The starting design was an antibody Fv set against the strands and adjoining loops of a DUF2187 domain-containing protein from Bacillales.

The target sequence: MSVNEFFDWKINLDDELYAVIDEKARKMVVMGDFMELTAVLWLDRNDVLQLKPTWDCVISIDDATKQITIRSAASLNMKEEC

The starting heavy and light variable domains: VH: QVQLVQSGAEVKKPGSSVKVSCKASGGTLSNSVVSWVRQAPGQGLEWMGWIYVEYGVANYAQKFQGRVIITADESSNTAYMELNSLKSEDTAVYYCAKAGHFYRDGRVYPDGSRLAIWGQGTMVTVSS VL: DIVLTQTPLSLPVSLGDQASISCRSSQSLLLKSGETSLHWYLQKPGQSPKLLIYKVSNRASGVPDRFSGSGSGTDFTLKISRVEAEDLGVYFCSQMLKPSTYTFGAGTKLELK

In silico complex, binder last:
Amino acid sequence: MSVNEFFDWKINLDDELYAVIDEKARKMVVMGDFMELTAVLWLDRNDVLQLKPTWDCVISIDDATKQITIRSAASLNMKEEC
Amino acid sequence: QVQLVQSGAEVKKPGSSVKVSCKASGGTLSNSVVSWVRQAPGQGLEWMGWIYVEYGVANYAQKFQGRVIITADESSNTAYMELNSLKSEDTAVYYCAKAGHFYRDGRVYPDGSRLAIWGQGTMVTVSS
Amino acid sequence: DIVLTQTPLSLPVSLGDQASISCRSSQSLLLKSGETSLHWYLQKPGQSPKLLIYKVSNRASGVPDRFSGSGSGTDFTLKISRVEAEDLGVYFCSQMLKPSTYTFGAGTKLELK
Repeated sequence: MSVNEFFDWKINLDDELYAVIDEKARKMVVMGDFMELTAVLWLDRNDVLQLKPTWDCVISIDDATKQITIRSAASLNMKEEC
Repeated sequence: QVQLVQSGAEVKKPGSSVKVSCKASGGTLSNSVVSWVRQAPGQGLEWMGWIYVEYGVANYAQKFQGRVIITADESSNTAYMELNSLKSEDTAVYYCAKAGHFYRDGRVYPDGSRLAIWGQGTMVTVSS
Repeated sequence: DIVLTQTPLSLPVSLGDQASISCRSSQSLLLKSGETSLHWYLQKPGQSPKLLIYKVSNRASGVPDRFSGSGSGTDFTLKISRVEAEDLGVYFCSQMLKPSTYTFGAGTKLELK
């Protein structure tokens, strides 16, 4: 697991996932191998975190601690689509 | 078939900026990753950064962080690379390149690791 | 950063020769998926680079079957079974193990003796 800070949020990622943060755009993309897009996160105009999964991931959100965990479905030996 | 056409050659003075355009035809850049790669005369290839066009998220090689700005305009199907504070060592041909893609479950995803389609290159000369 | 070392830097050939170009990575390019982040490009004189081989051994569209790629981990080879005049130019290997790092080898110039 890696921890990536995105404003007030902590984004915990599987070792095979990578975060790229563009602070000017207020967006973060989460990618797997070959830049395979897994999720997009952004802050809206009210500073509320938005999240759009794209495929093959399991996401858990703890709003009280401002933490999100994103795992590849393959990493968890699961076949769920996001 | 997607084609990338870049803006023309430029001659610049040290300390100035350059903005190179990369227009796509025969397909959209919106669901794509565009990289910028440069090649100094007689030298190899050097990756500068990419943009995930649909989301407007850019990422840069550490060497260029703070000097390069990569953007895209979906409505004109054009990507841009701006390099600031030019030095003589920035004299190079600058290429844009579009990522390849793969299919999964009927959806198309960019494979940003492979640069499938290249523009013709833009010569930027920095001289006093 | 990951360093890609290509050998030889210059490869003089006669038309019809076999050619073999090596790319060695400073660290493994094997991903957890079992895929390998190693690609080959050809830059012909006066032209842009063109994708030749991706993921070690897959030929890009329109690439003749006289081109083949092989290797694993840190050691990779591009082979041309019978060199034609249109094959002359500079060959680059590349990697992107992580999205923020994209590196190329220094290139191998395939040229006539």

Every structure and outcome here came from a model's prediction, and none from an experiment. Numbering runs sequentially along each chain. I will always call binder residues heavy or light, so any other numbered residue is the target's.

Heavy CDR2 lay across a greasy strand surface formed by Val20, Val29, Met31, Met35 and Leu37. Heavy CDR3 ran past Phe34 and Glu36 toward Trp55 and Asp56, while the light chain closed around Tyr18, Asp33, Phe34 and Met35.

Let's talk first about heavy Arg104Met. The arginine leaned on Trp55 and formed a salt bridge with Asp56. The replacement was predicted to hurt binding. Methionine kept the tryptophan contact but could not pair with the aspartate, which suggests that the positive charge mattered.

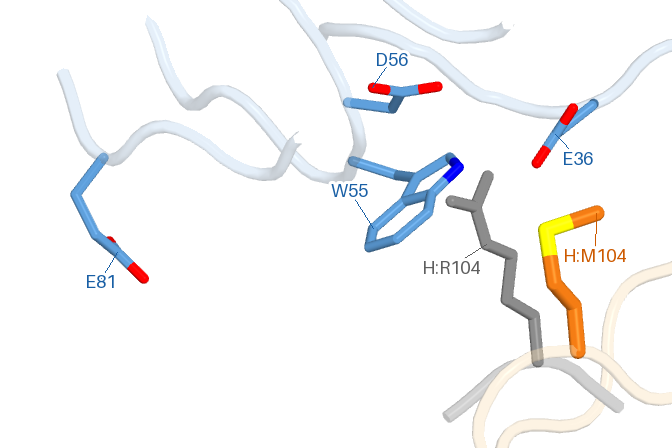
Heavy Arg104Met near Glu36, Trp55 and Asp56, with the old side chain gray, the new one orange and target residues blue. Dashes in these pictures mark polar contacts in a single prediction; the discussion ignores those that don't recur across predictions.

Heavy Arg104Lys/light Lys55Ile changed that same arginine along with a lysine that touched Phe34. The model marked this as probably neutral, and the starting design remained the incumbent, our best so far. Heavy Lys104 bridged Glu36 and Asp56, and light Ile55 still met Phe34. Each replacement plausibly preserved the useful feature, charge in one case and nonpolar contact in the other.

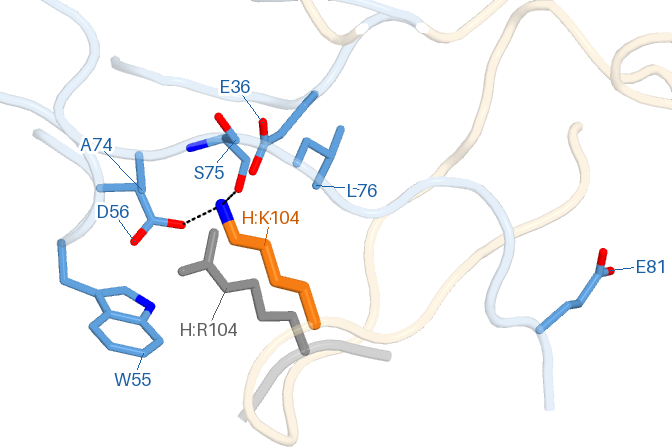
Heavy Arg104Lys among Glu36, Trp55 and Asp56.

In heavy Phe102His/Tyr109Lys, the outgoing phenylalanine had rested against Glu36 and the tyrosine against Trp55. The pair boosted predicted affinity and became the incumbent. The histidine touched Phe34 and hydrogen-bonded to Glu36, while the lysine formed salt bridges with Glu36 and Asp56. Polar and positive groups probably suited this acidic patch better, though neither replacement can take the credit alone.

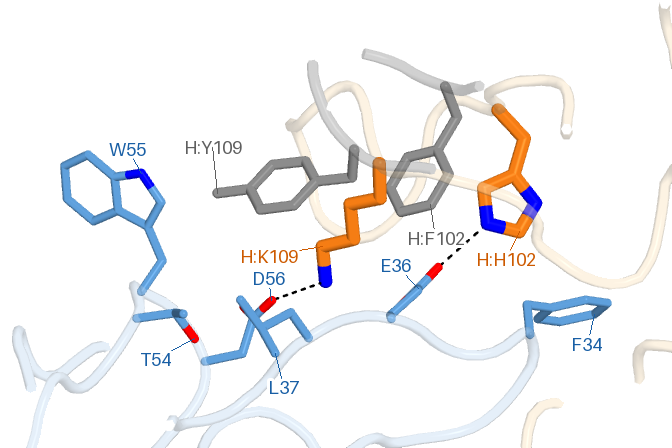
Heavy Phe102His/Tyr109Lys with Phe34, Glu36, Trp55 and Asp56.

Next came heavy Pro110Val, at a proline that only grazed Phe34 and Glu36. With valine swapped in, the design was modelled as a stronger binder, and it was carried forward. Valine merely brushed those residues and Met35, so the contacts did not explain the gain. Removing proline frees a backbone NH and relaxes the loop, which may have helped.

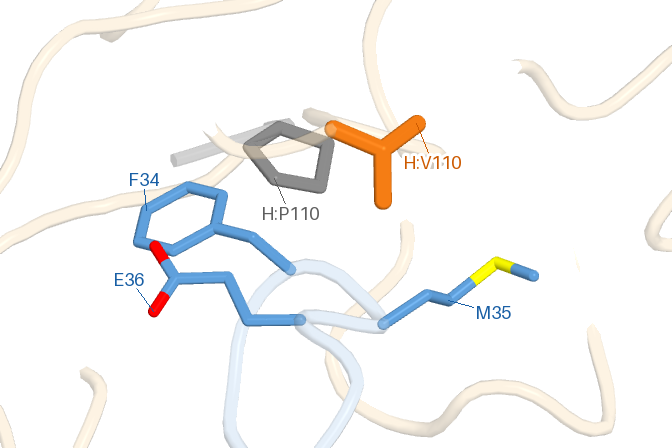
Heavy Pro110Val beside Phe34, Met35 and Glu36.

Heavy Val57Asn/His102Met replaced a valine nestled against Asp22, Lys27 and Val29, plus the histidine that touched Phe34 and bonded to Glu36. The computed binding verdict was much worse. Asparagine found the backbone of Val20 and Lys27, but methionine kept only Phe34, and heavy Ala58 lost its backbone bond to Asp22. The cost may have come from losing Glu36, from putting an amide on a greasy surface, or both.

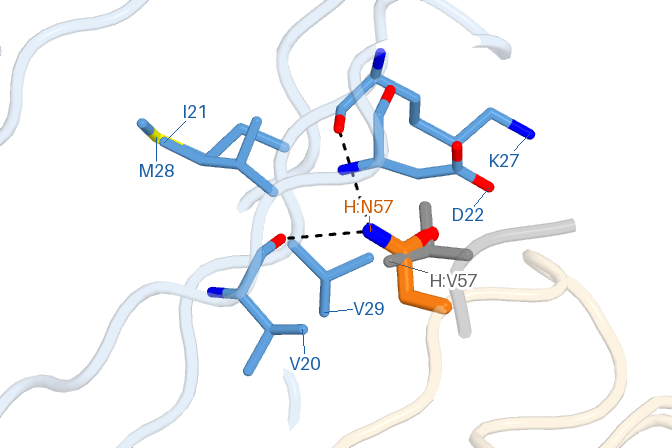
Heavy Val57Asn near Val20, Asp22, Lys27 and Val29.

Heavy Asp111Ser shortened a side chain that lay against Phe34. Once it was in the sequence, expected affinity was far lower. Serine hardly reached the ring, light Ser37 and light Met96 also lost it, and heavy Tyr52 lost its packing against Met35. Despite some new contacts elsewhere, the fit around Phe34 seems to have loosened in this background.

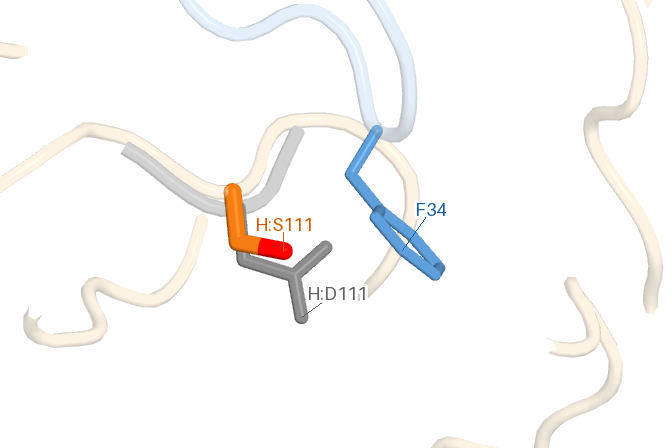
Heavy Asp111Ser next to Phe34.

Now consider heavy Val108Glu, where the valine had no lasting contact with the target. Predicted binding scarcely changed, and the incumbent stayed. Glutamate found no partner either, which probably explains the indifference, although the heavy Ala58 bond to Asp22 disappeared.

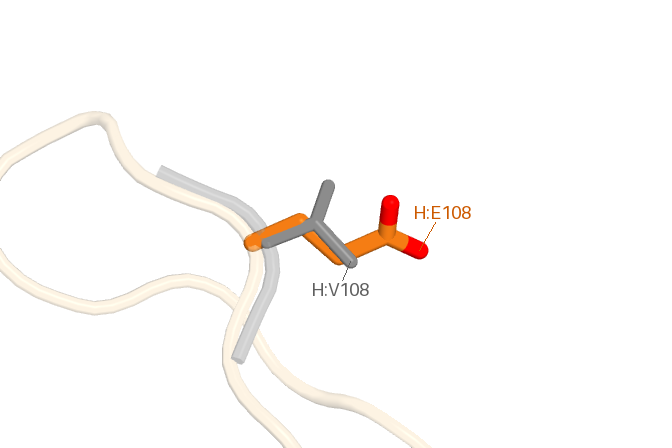
Heavy Val108Glu, with no target residue close enough to draw.

Light Met96Leu altered a methionine touching both Phe34 and Met35. It came out as probably neutral for modelled binding and was not adopted. Leucine kept Met35 and let go of Phe34, so a shorter hydrophobic side chain apparently sufficed.

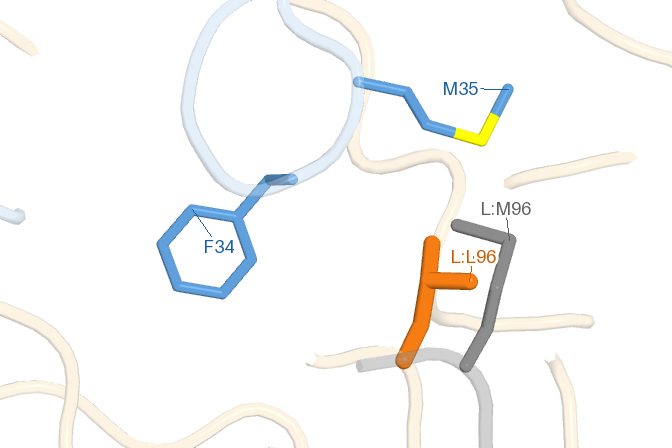
Light Met96Leu beside Phe34 and Met35.

Heavy Arg104Leu/light Tyr102His took out the arginine, by now salt-bridged to Glu36, and a tyrosine with no persistent target contact. This mutant compromised predicted affinity. Neither new residue engaged the target steadily, and heavy His102 lost Phe34. The missing charge is the likelier cause, given the earlier methionine result, though the light replacement may have contributed.

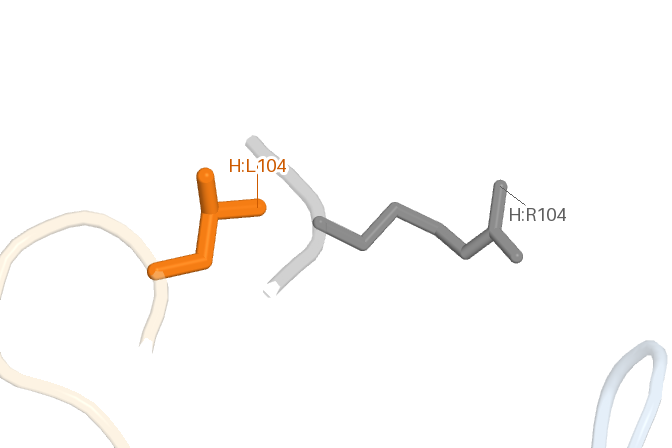
Heavy Arg104Leu, with the old binder laid onto the new pose and no target residue near enough to draw.

Heavy Val108Glu/Asp111Ser/light Met96Leu combined three replacements we have already met. The valine had been free of the target, the aspartate against Phe34, and the methionine against Phe34 and Met35. With all three swapped in, the design ended up a stronger predicted binder and became the incumbent.

Heavy Glu108 made a backbone hydrogen bond to Trp55, heavy Ser111 bonded to the Phe34 backbone and touched Glu36, and light Leu96 held Met35. Farther off, heavy Glu54 and heavy Tyr55 both engaged Lys52. Singly, two of these replacements had been neutral and one very harmful, so the benefit evidently depended on combination, perhaps through a resettling of heavy CDR3.

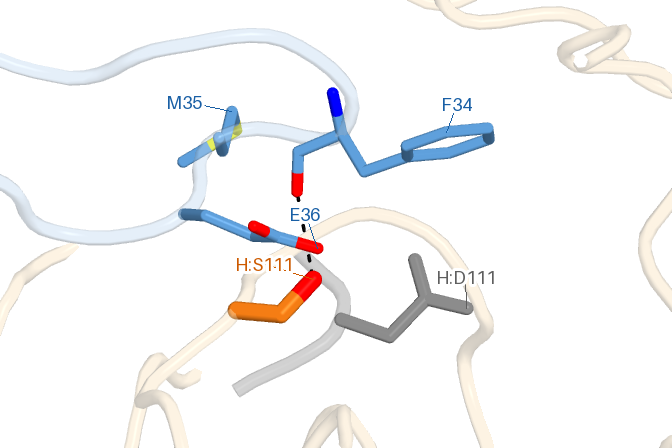
Heavy Asp111Ser with Phe34, Met35 and Glu36.

Heavy Asn59His changed a residue resting on Val20. The predicted binding verdict was steady, and the incumbent stood. Histidine rested on the same valine, so the ring seems to have fitted without adding much.

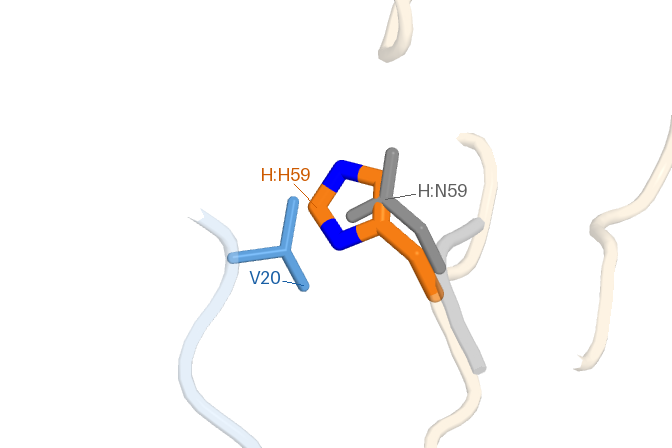
Heavy Asn59His beside Val20.

Heavy His102Lys/Arg107Gly removed the histidine at Phe34 and Glu36 and an arginine lying against Trp55. With both in place, computed affinity fell sharply. Lysine formed a salt bridge with Glu36 but left Phe34 for Met78 and Glu80, and glycine barely reached Trp55. Heavy Glu108 and heavy Lys109 also lost their bonds to Trp55 and Thr54. One new salt bridge apparently could not repay those losses.

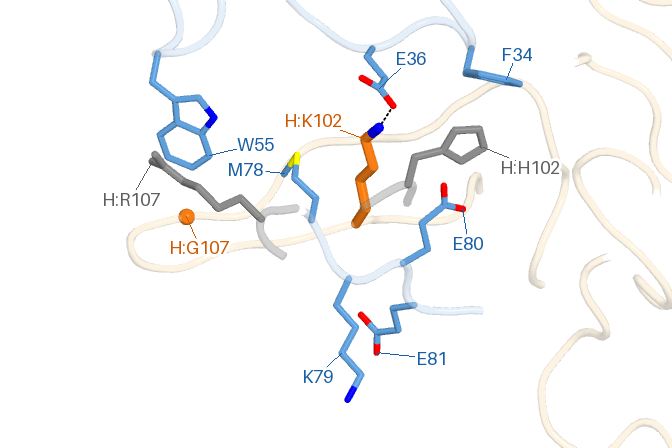
Heavy His102Lys/Arg107Gly among Phe34, Glu36, Trp55, Met78 and Glu80.

Let's turn to heavy His102Lys/light Leu31Arg, which changed the same histidine and a leucine touching Asp33 and Phe34. It was predicted to hurt binding badly. The lysine paired with Glu36, and the arginine paired with Asp33 and bonded to the Glu16 backbone. Both abandoned Phe34, however, and heavy Tyr52 lost its packing against Val29 and Met35. Nonpolar contact was probably worth more here than added charge pairs.

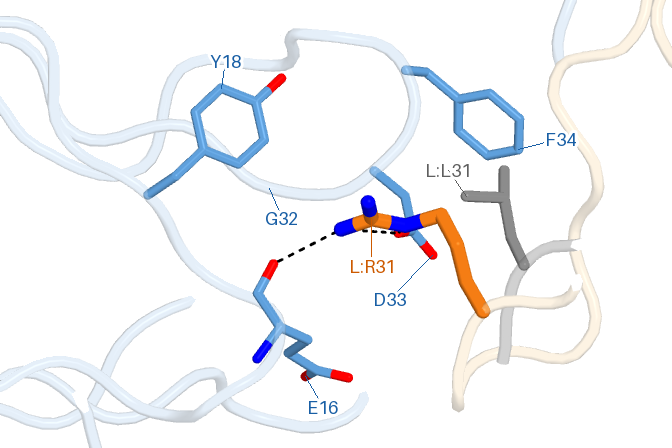
Light Leu31Arg near Glu16, Asp33 and Phe34.

Heavy Tyr52Phe removed the hydroxyl from a tyrosine that covered Val29, Met31, Met35 and Leu37 and hydrogen-bonded to the Met35 backbone. The model judged it probably neutral, leaving the incumbent in place. Phenylalanine kept all four packing partners, suggesting that the ring did most of the work. Nearby, heavy Gly112 and heavy Ser113 lost their backbone bonds to Phe34, with the glycine switching to Met35.

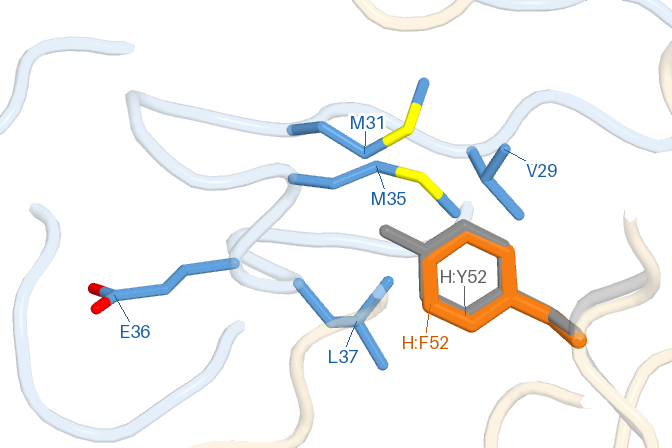
Heavy Tyr52Phe with Val29, Met31, Met35 and Leu37.

In heavy Gly56Tyr/Glu108Trp/Ser111Met, the glycine had skimmed Asp22, the glutamate had bonded through its backbone to Trp55, and the serine had engaged Glu36 and the Phe34 backbone. The mutant severely compromised predicted affinity, and the pose shifted. Tyrosine made only glancing contacts, tryptophan made no steady ones, and methionine touched Phe34 without the hydrogen bond. The added bulk may have displaced the loops, but no single replacement can be blamed.

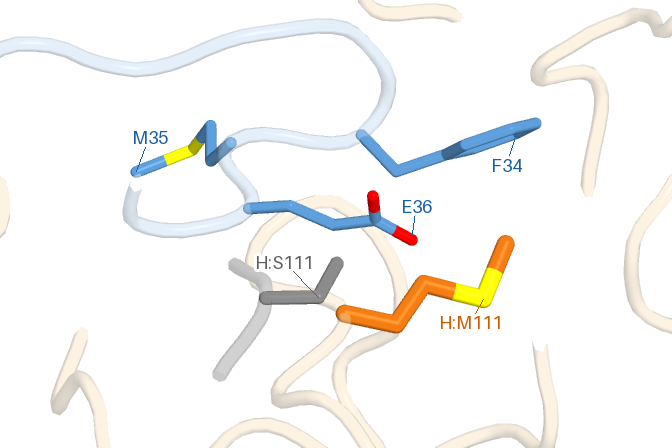
Heavy Ser111Met near Phe34, Met35 and Glu36.

Heavy Trp50Tyr/His102Lys replaced a tryptophan spanning Val20, Met31 and Met35, together with the histidine at Phe34 and Glu36. Swapping them in gave a weaker predicted binder. The smaller tyrosine reached only Met35, and lysine again paired with Glu36 while losing Phe34. Either loss could account for the result. Lysine at heavy 102 was never tested alone, so the case against it remained circumstantial.

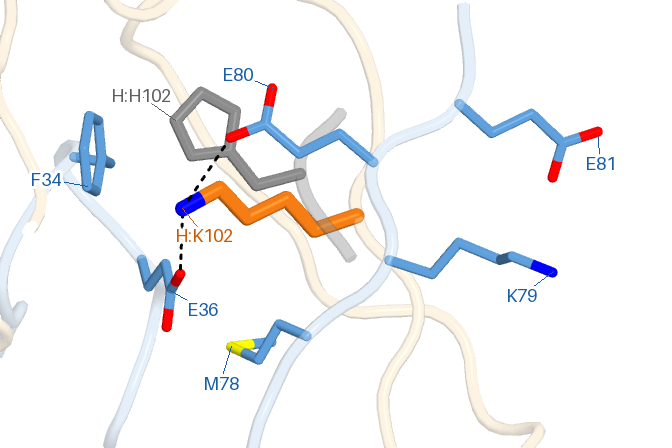
Heavy His102Lys near Phe34 and Glu36.

Heavy Ser113Ile/light Lys55Trp enlarged two residues touching Phe34, of which the serine also made a backbone-to-backbone hydrogen bond with it. The modelled binding verdict was far worse. Both new side chains still met Phe34, but its backbone bonds to heavy positions 112 and 113 were gone. Since heavy Tyr52Phe had shed those bonds harmlessly while gaining another, crowding around the ring may also have been involved.

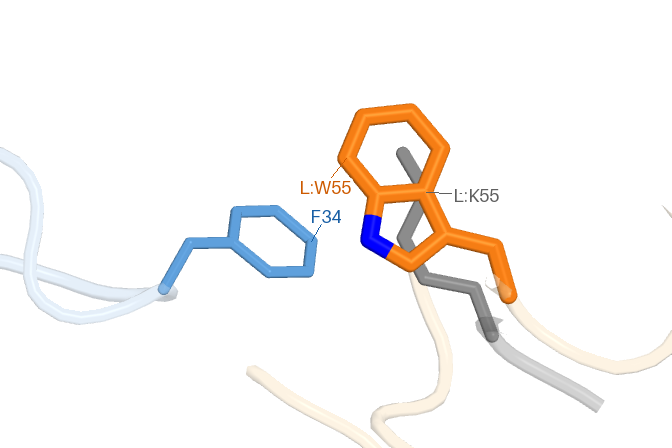
Light Lys55Trp beside Phe34.

The best design overall was therefore the one that added heavy Val108Glu/Asp111Ser/light Met96Leu to heavy Phe102His/Tyr109Lys/Pro110Val. It was predicted to bind far better than the start, with a confidently modelled interface.

Its sequences were: VH: QVQLVQSGAEVKKPGSSVKVSCKASGGTLSNSVVSWVRQAPGQGLEWMGWIYVEYGVANYAQKFQGRVIITADESSNTAYMELNSLKSEDTAVYYCAKAGHHYRDGREKVSGSRLAIWGQGTMVTVSS VL: DIVLTQTPLSLPVSLGDQASISCRSSQSLLLKSGETSLHWYLQKPGQSPKLLIYKVSNRASGVPDRFSGSGSGTDFTLKISRVEAEDLGVYFCSQLLKPSTYTFGAGTKLELK

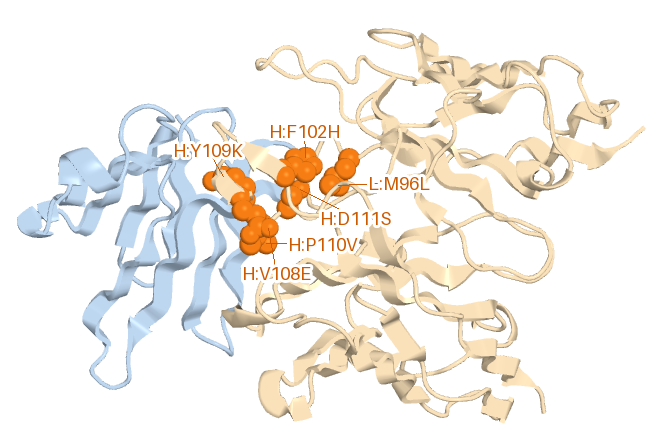
The whole final complex, with the target pale blue, the binder pale orange and the side chains that differ from the start as orange spheres.

So what did this target want? On the strand surface from Val20 to Leu37, the predictions favored broad nonpolar cover: tryptophan at heavy 50, tyrosine or phenylalanine at heavy 52 and valine at heavy 57, with light Leu96 against Met35. By Glu36 and Asp56, they favored arginine or lysine at heavy 104, and histidine at heavy 102 together with lysine at heavy 109. Heavy Arg107 lay against neighboring Trp55.

Around Phe34, they favored a close fit, with light Leu31 against the ring and small residues at heavy 111 to 113 hydrogen-bonding to the target's backbone. Valine was preferred to proline at heavy 110, while serine at heavy 111 helped only in the company of heavy Glu108 and light Leu96.

The predictions argued against removing the charge at heavy 104. On the less direct evidence of combined replacements, they also disfavored adding bulk around Phe34 and giving up contact with its ring for an extra salt bridge.